# Varying a minibinder against a putative Se/S carrier protein

The target is a putative Se/S carrier protein-like domain-containing protein from the Terrabacteria group, and the sequence may be one domain of it: MREKTLKLIITFHTTAAAMAMEKICALRGLPGRLGPVPRSVTSDCGIAWWADPEERFLFETGEDFPEFEGIYEVLSYNS

The starting design is a 67-residue minibinder: MDFDNLSDKEMKEIIEFLEEISKELGLSYDFKSVLEQAKAILKDKGKSKEEKKLWVRMMSKYAEEEL

Backbone model:
């Protein structure tokens, strides 16, 4: 039986921004990965950065990220 | 699998496979909804091959986690 967990979701205006995010996070060793935007979130592109809520400060206090469309916390089965 | 070197045919085959296992295993409505987005992306001539490969990679990973 699967349980929902709270996840951090960062959305982007464009696919290019999402791809830049993946490259930056890989280079800096930041947590998370690209994944589809969940149904509960409206976004310009269908790609989001998925992370844990405890990691939110890493993305809110860092520099030189692509422009984020929004940051959300959502319940999801994908932990 | 090497998602960086997928052909158009291979991308279509992967998505068709994921669709078949979704039907057979009764995967979530959220998975089915995202799969429909991926199918639309692969059909969109305005999308680059790089974006299409990204969607195939994301869907394959999402399916692994649903199972």
């Amino acid at each position: 039986m699967r349980e929902k967990t709270l996840k951090l979701i960062i959305t982007f205006h464009t696919t290019a921004a999402a791809m830049a995010m993946e490259k930056i996070c890989a280079l800096r060793g930041l947590p998370g990965r690209l994944g589809p935007v969940p149904r509960s979130v409206t976004s310009d592109c269908g790609i989001a950065w998925w992370a844990d809520p405890e990691e939110r400060f890493l993305f809110e206090t860092g520099e030189d990220f692509p422009e984020f469309e929004g940051i959300y916390e959502v319940l999801s089965y994908n932990s | 699998m090497d998602f960086d070197n997928l052909s158009d045919k291979e991308m279509k085959e992967i998505i068709e496979f994921l669709e078949e296992i979704s039907k057979e295993l009764g995967l979530s409505y959220d998975f089915k909804s995202v799969l429909e987005q991926a199918k639309a992306i692969l059909k969109d001539k305005g999308k680059s091959k790089e974006e299409k490969k990204l969607w195939v990679r994301m869907m394959s990973k999402y399916a692994e986690e649903e199972l």

The site centers on target residues Leu34 to Pro38, with Met19, Ile47 and Trp50 nearby. Around them the target presents polar side chains: Thr15, Glu22, Arg2, Arg33 and Arg39. The binder meets this surface mainly with helix 3, joined by part of helix 2. The structures and all effects on binding described here are computed, not measured.

## 1. Position 34

Changing valine 34 to leucine in binder helix 2 gives a mutant that underperforms the start in silico. The valine rests against target Pro36, whereas with leucine the binder cannot be placed reliably. Leucine's shape may suit that surface poorly, and the start remains the baseline.

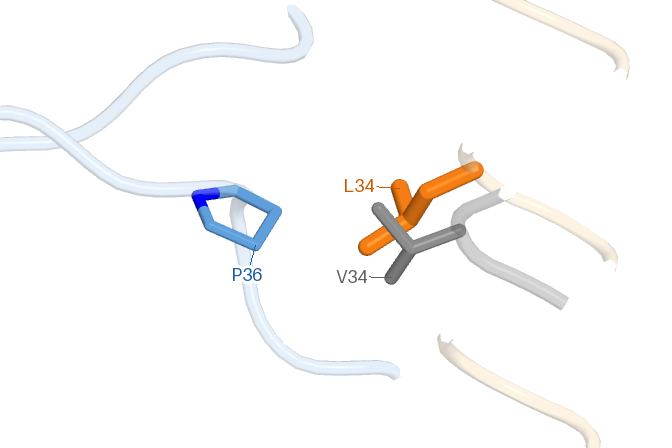
Valine 34 to leucine near target Pro36, with the old side chain gray, the new one orange and the target blue. Throughout, dashed lines are the polar contacts of just the one model drawn; the text counts only contacts that most of the models share.

## 2. Position 57

Arginine 57 to lysine, in helix 3, is disfavored by the calculation. The arginine forms a salt bridge with target Glu22, while the mutant has no convincing bound arrangement. Since the charge is conserved, arginine's reach or broad guanidinium group probably matters.

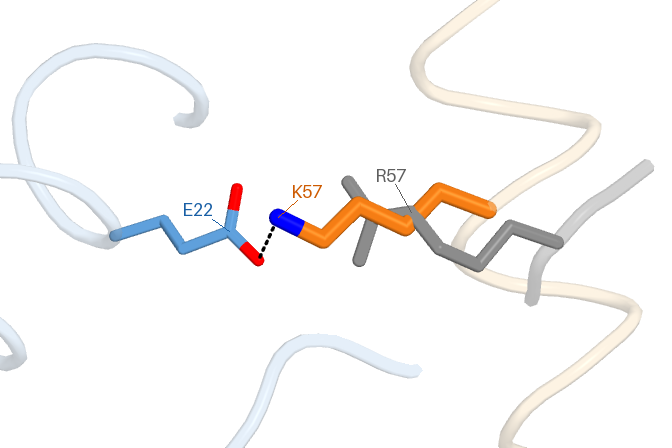
Arginine 57 to lysine, with target Glu22.

## 3. Positions 29, 30 and 62

This mutant combines tyrosine 29 to glutamate and aspartate 30 to glutamate in helix 2 with tyrosine 62 to alanine in helix 3. It comes out ahead in the prediction and becomes the baseline.

Position 29 stops brushing target Arg39, position 30 trades its salt bridge there for light contact with Pro38 and Arg39, and position 62 leaves target Pro36 and Asn78. Binder Trp55 now reaches Pro36, though binder Lys61 loses its packing against target Arg33, and binder Glu66 its bridge to target Arg2. Removing the Tyr62 ring may let Trp55 settle in, but no single change can take the credit.

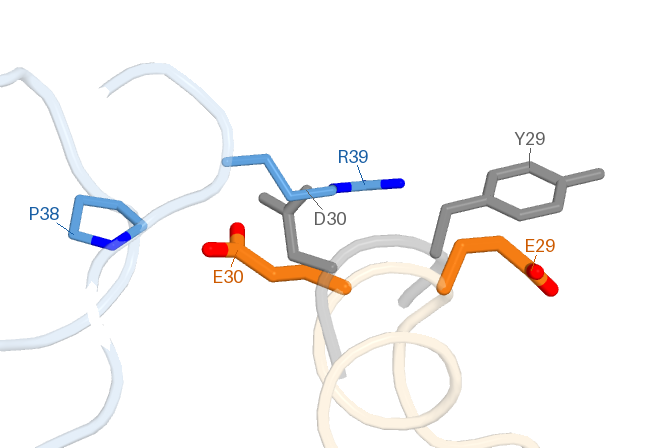
Aspartate 30 to glutamate and tyrosine 29 to glutamate, with target Pro38 and Arg39.

## 4. Positions 33, 51 and 65

With serine 33 to glutamine in helix 2, plus glutamate 51 to phenylalanine and glutamate 65 to aspartate in helix 3, the modelled interaction gets much weaker. In the baseline binder, Ser33 grazes target Arg39, Glu51 hydrogen-bonds to target Thr15 and Glu65 pairs with target Arg33. The mutant's placement is uncertain. Phenylalanine cannot make that hydrogen bond, which is one possible cause.

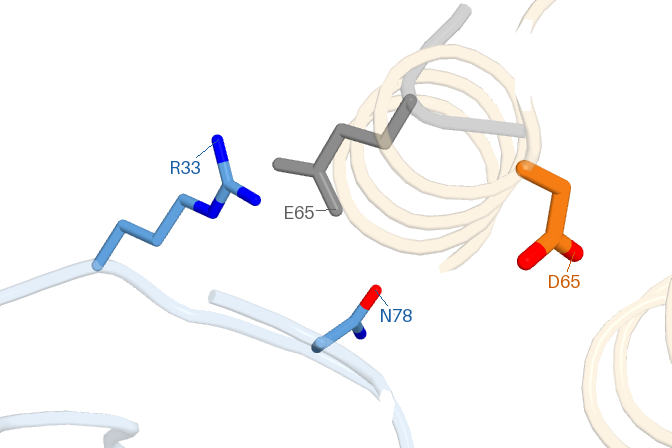
Glutamate 65 to aspartate, overlaid on the earlier pose, with target Arg33 and Asn78.

## 5. Position 30

Glutamate 30 to glutamine is expected to hurt. The amide still skims target Arg39 but leaves Pro38, and binder Trp55 comes off target Pro36. A negative charge seems useful beside the arginine, even without a steady salt bridge.

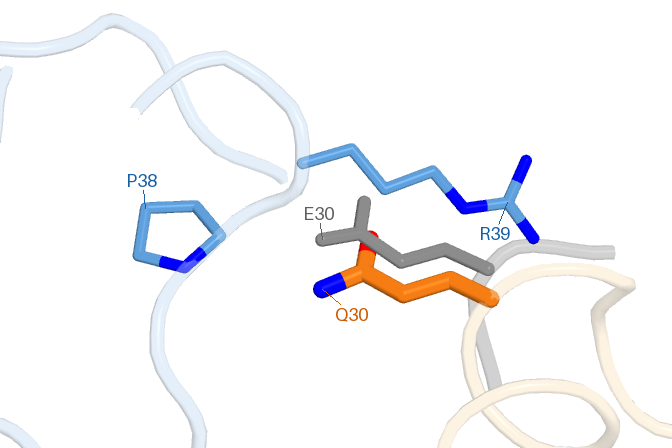
Glutamate 30 to glutamine, with target Pro38 and Arg39.

## 6. Position 29

Reverting glutamate 29 to tyrosine leaves the prediction essentially level, so Glu29 stays. The glutamate has no lasting target contact and the tyrosine only grazes target Arg39. The gain in mutant 3 therefore probably came from its other changes.

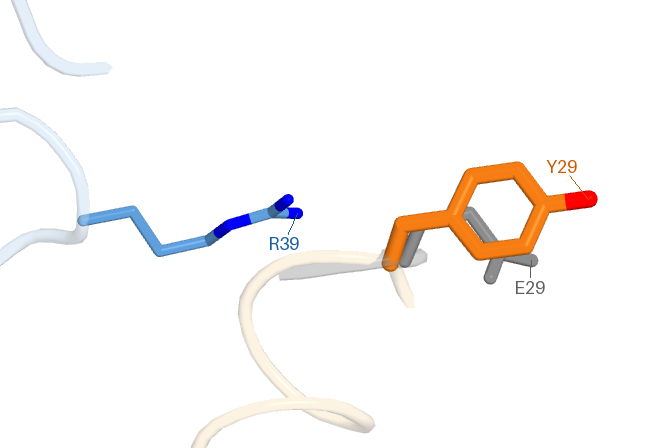
Glutamate 29 to tyrosine, with target Arg39.

## 7. Position 65

On its own, glutamate 65 to aspartate outperforms the baseline in silico and is carried forward. The shorter acid keeps the salt bridge to target Arg33. Meanwhile, binder Glu30 gains a hydrogen bond to the backbone of target Arg39, and binder Leu54 leaves target Ile47, suggesting that the binder shifts its seating. This change alone cannot explain mutant 4.

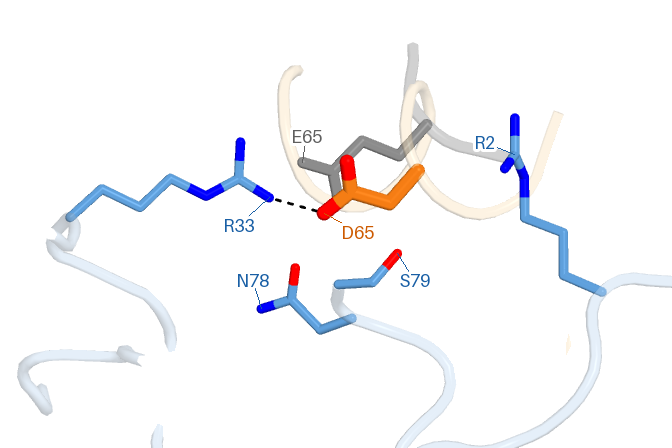
Glutamate 65 to aspartate, with target Arg2, Arg33, Asn78 and Ser79.

## 8. Position 28

Serine 28 to phenylalanine, in the loop before helix 2, comes out behind in the prediction. Serine lightly touches target Tyr77, but the ring finds no steady partner. Binder Glu30 also loses its hydrogen bond to target Arg39, so the cost may be indirect.

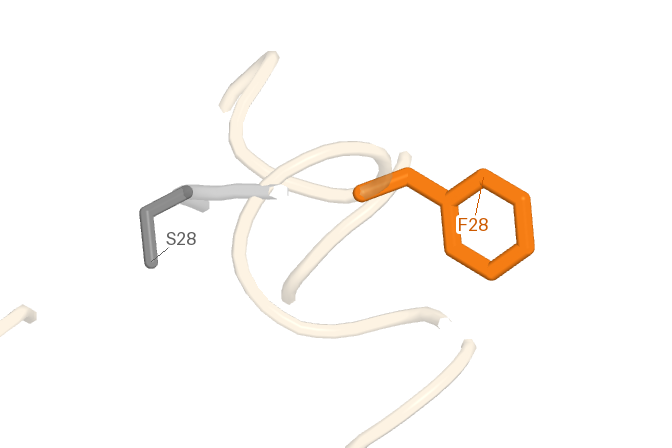
Serine 28 to phenylalanine, with the old binder overlaid on the new pose and no target residue close enough to draw.

## 9. Positions 51, 66 and 67

Here glutamate 51 to aspartate joins glutamate 66 to arginine and leucine 67 to tyrosine at the binder's C-terminal end. The calculation strongly disfavors the set and gives no dependable complex. Binder Leu67 has no steady contact to lose, but Asp51 may fall short of target Thr15, and Arg66 may repel target Arg2, which the glutamate just reaches.

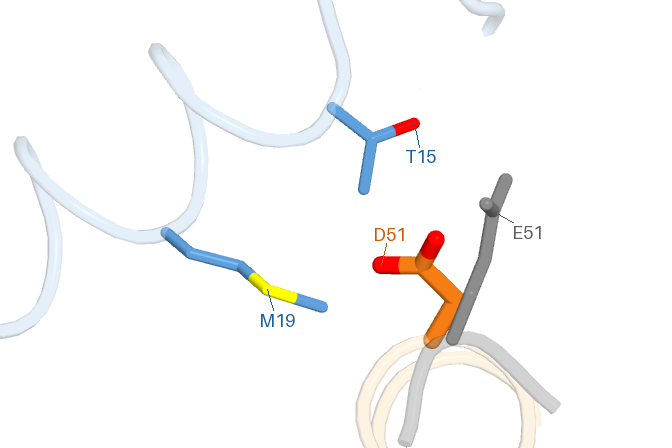
Glutamate 51 to aspartate, overlaid on the earlier pose, with target Thr15 and Met19.

## 10. Positions 2, 30 and 65

Together, aspartate 2 to asparagine, glutamate 30 to aspartate and aspartate 65 to glutamate underperform in silico. Binder position 2 stays off the interface, and position 65 still pairs with target Arg33. Position 30 exchanges its packing and its hydrogen bond to target Arg39's backbone for a salt bridge with that residue. The result agrees with the preference for Asp65, without isolating it.

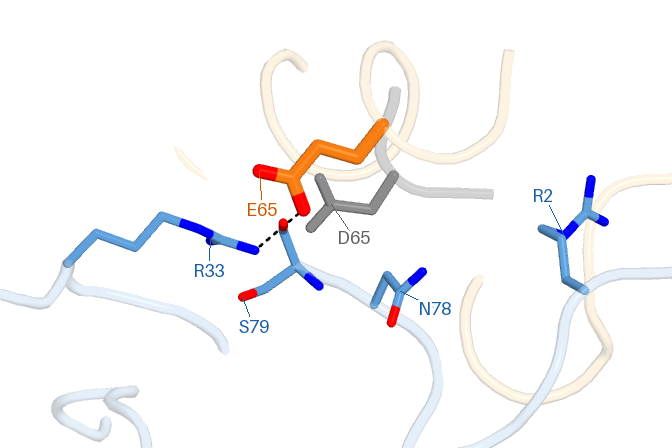
Aspartate 65 to glutamate, with target Arg2, Arg33, Asn78 and Ser79.

## 11. Position 54

Changing leucine 54 to glutamine in helix 3 makes the modelled interaction far weaker. Leucine lies against target Met19 and Leu34, and the mutant has no well-defined placement. A polar amide presumably gives up water here without finding hydrogen bonds in return.

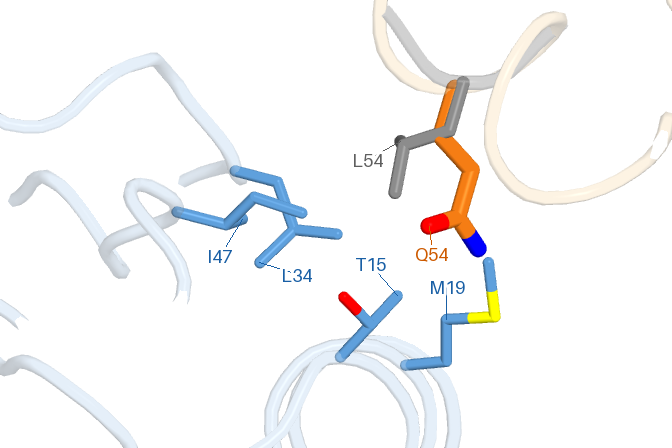
Leucine 54 to glutamine, overlaid on the earlier pose, with target Thr15, Met19, Leu34 and Ile47.

## 12. Position 55

Tryptophan 55 to glutamate, one residue along, is expected to hurt badly. The indole covers target Pro36, Gly46 and Ile47, and without it no reliable complex emerges. The likely penalty is both lost packing and a charge facing nonpolar surface.

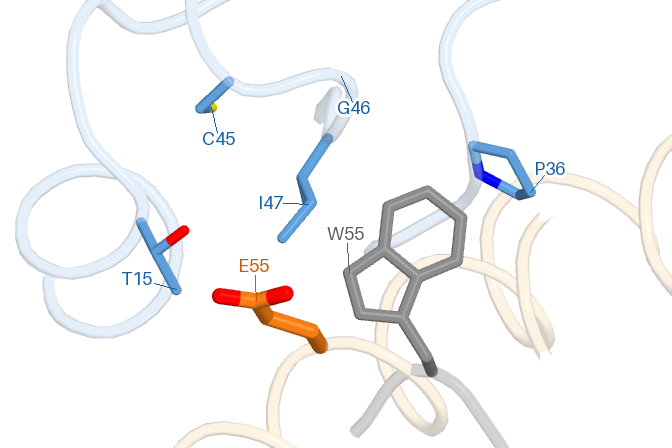
Tryptophan 55 to glutamate, overlaid on the earlier pose, with target Thr15, Pro36, Cys45, Gly46 and Ile47.

## 13. Position 34

Valine 34 to tryptophan comes out far ahead in the prediction and enters the baseline. Where valine meets only target Pro36, the indole also covers Val37, Pro38 and Trp50, and hydrogen-bonds to the Val37 backbone. A flat ring bearing a hydrogen-bond donor appears to suit this stretch, and leucine in mutant 1 offers neither feature.

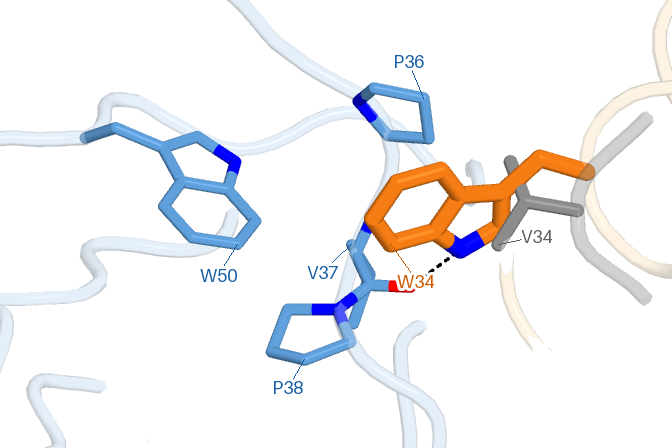
Valine 34 to tryptophan, with target Pro36, Val37, Pro38 and Trp50.

## 14. Position 34

With tryptophan 34 to isoleucine, the modelled interaction weakens. Contact shrinks back to target Pro36 and the hydrogen bond disappears, supporting the idea that hydrophobicity alone cannot replace the indole.

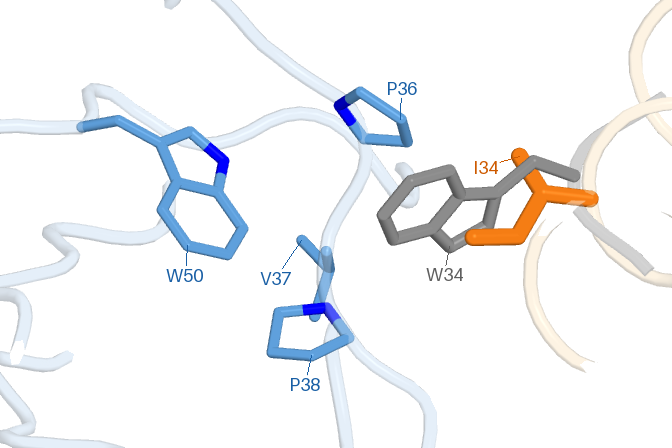
Tryptophan 34 to isoleucine, with target Pro36, Val37, Pro38 and Trp50.

## 15. Position 57

Arginine 57 to glutamate underperforms in silico. The salt bridge to target Glu22 is lost, and renewed packing of binder Lys61 against target Arg33 does not make up for it. Like charges may repel, though the lysine result suggests a preference for arginine itself.

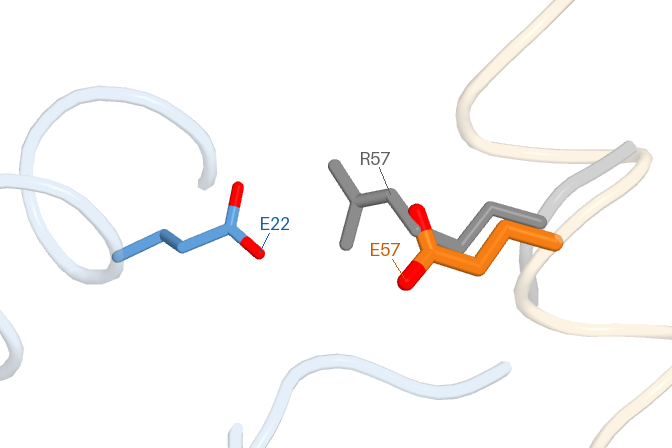
Arginine 57 to glutamate, with target Glu22.

## 16. Positions 54, 65 and 66

A mutant carrying leucine 54 to phenylalanine, aspartate 65 to glutamate and glutamate 66 to asparagine falls far behind in the prediction. In the baseline, these positions respectively meet target Met19 and Leu34, engage target Arg33 and Arg2, and graze Arg2. The ring may crowd the hydrophobic patch, but the mutant's pose is too uncertain to tell, and Glu65 may contribute.

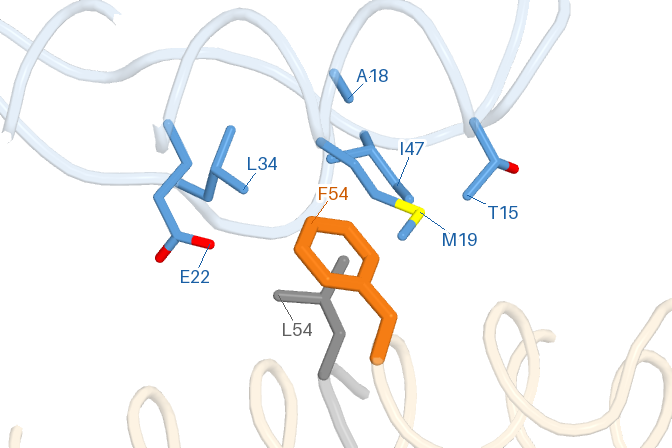
Leucine 54 to phenylalanine, with target Thr15, Ala18, Met19, Glu22, Leu34 and Ile47.

## 17. Position 58

Methionine 58 to tyrosine, in helix 3, is heavily disfavored by the calculation. Methionine fits against target Leu34, Gly35, Pro36 and Ile47, while the mutant cannot be positioned with confidence. A rigid ring with a hydroxyl probably cannot follow this surface as the flexible chain does.

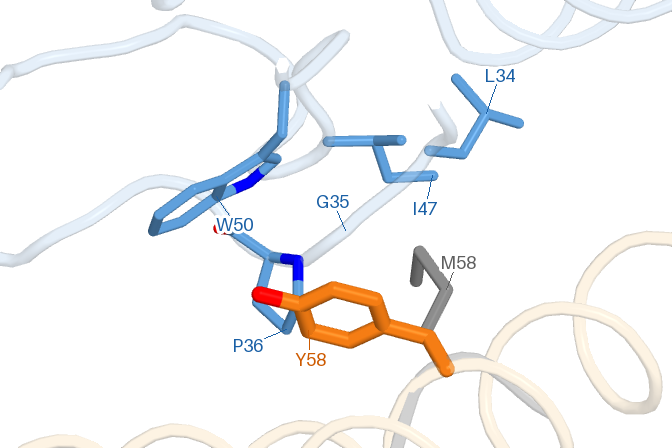
Methionine 58 to tyrosine, overlaid on the earlier pose, with target Leu34, Gly35, Pro36, Ile47 and Trp50.

## 18. Positions 30, 37 and 60

Glutamate 30 to aspartate and glutamine 37 to histidine in helix 2, with serine 60 to threonine in helix 3, make no clear predicted difference and are not kept. Binder Asp30 retains the glutamate's contacts and adds a salt bridge to target Arg39, which binder Ser33 now also meets. Position 37 loses a faint contact with target Gly46, and position 60 stays off the interface. The added contacts bring no evident net benefit.

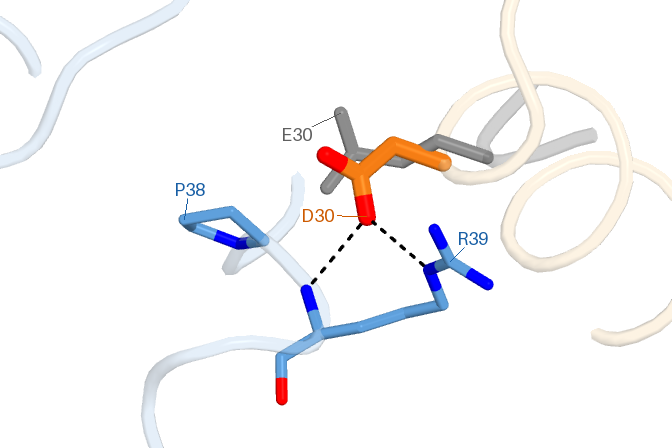
Glutamate 30 to aspartate, with target Pro38 and Arg39.

## 19. Positions 28, 50 and 67

Combining serine 28 to leucine, glutamate 50 to aspartate and leucine 67 to phenylalanine is expected to hurt. Binder Leu28 gains packing against target Tyr77, and position 50 in helix 3 still only skims target Met19. Backbone hydrogen bonds from positions 65 and 67 to target Arg2 are lost, which may outweigh the new packing.

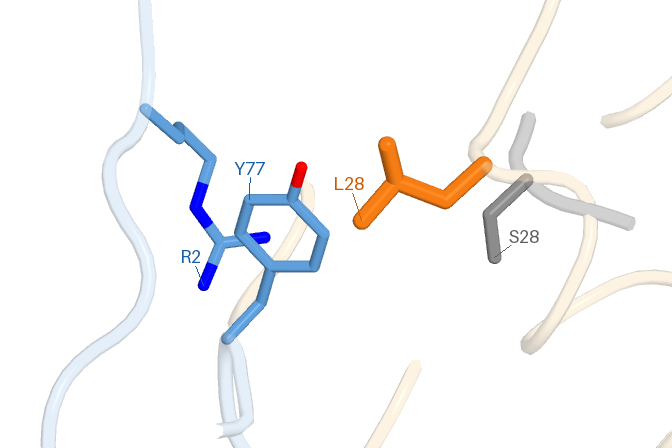
Serine 28 to leucine, with target Arg2 and Tyr77.

## What this target wants

The best design overall is mutant 13: MDFDNLSDKEMKEIIEFLEEISKELGLSEEFKSWLEQAKAILKDKGKSKEEKKLWVRMMSKAAEDEL

It differs from the start at Glu29, Glu30, Trp34, Ala62 and Asp65, and far outperforms it in silico, with a confidently predicted interface.

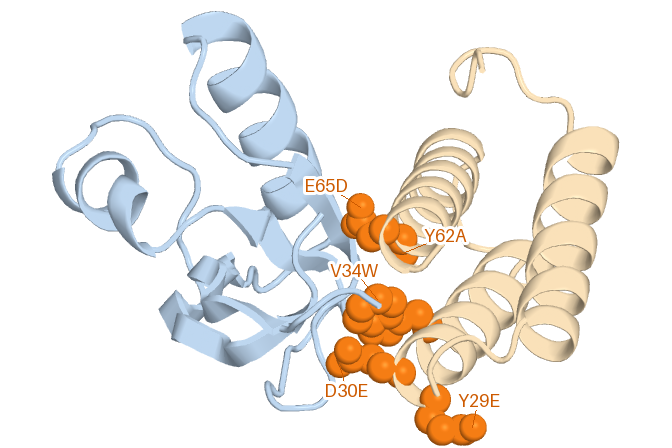
The final complex, with the target pale blue, the binder pale orange and side chains that differ from the start as orange spheres.

The predictions favor a nonpolar core of binder Leu54, Trp55 and Met58 over target Met19, Leu34 to Pro36, and Ile47. Binder Trp34 extends it to target Pro38 and Trp50 while hydrogen-bonding to the Val37 backbone.

Around that core, they favor arginine at 57 for target Glu22, aspartate at 65 for target Arg33 and an acid at 30 beside target Arg39. Binder Glu51 against target Thr15 and the C-terminal backbone bonds to target Arg2 also look worth keeping, though that evidence comes from combined changes.

The calculations argue against polar side chains in the core, tyrosine at 58, phenylalanine at 28 and possibly 54, and aliphatic substitutes for Trp34. For Glu22, the target's acid at this site, they prefer arginine to either lysine or another acid.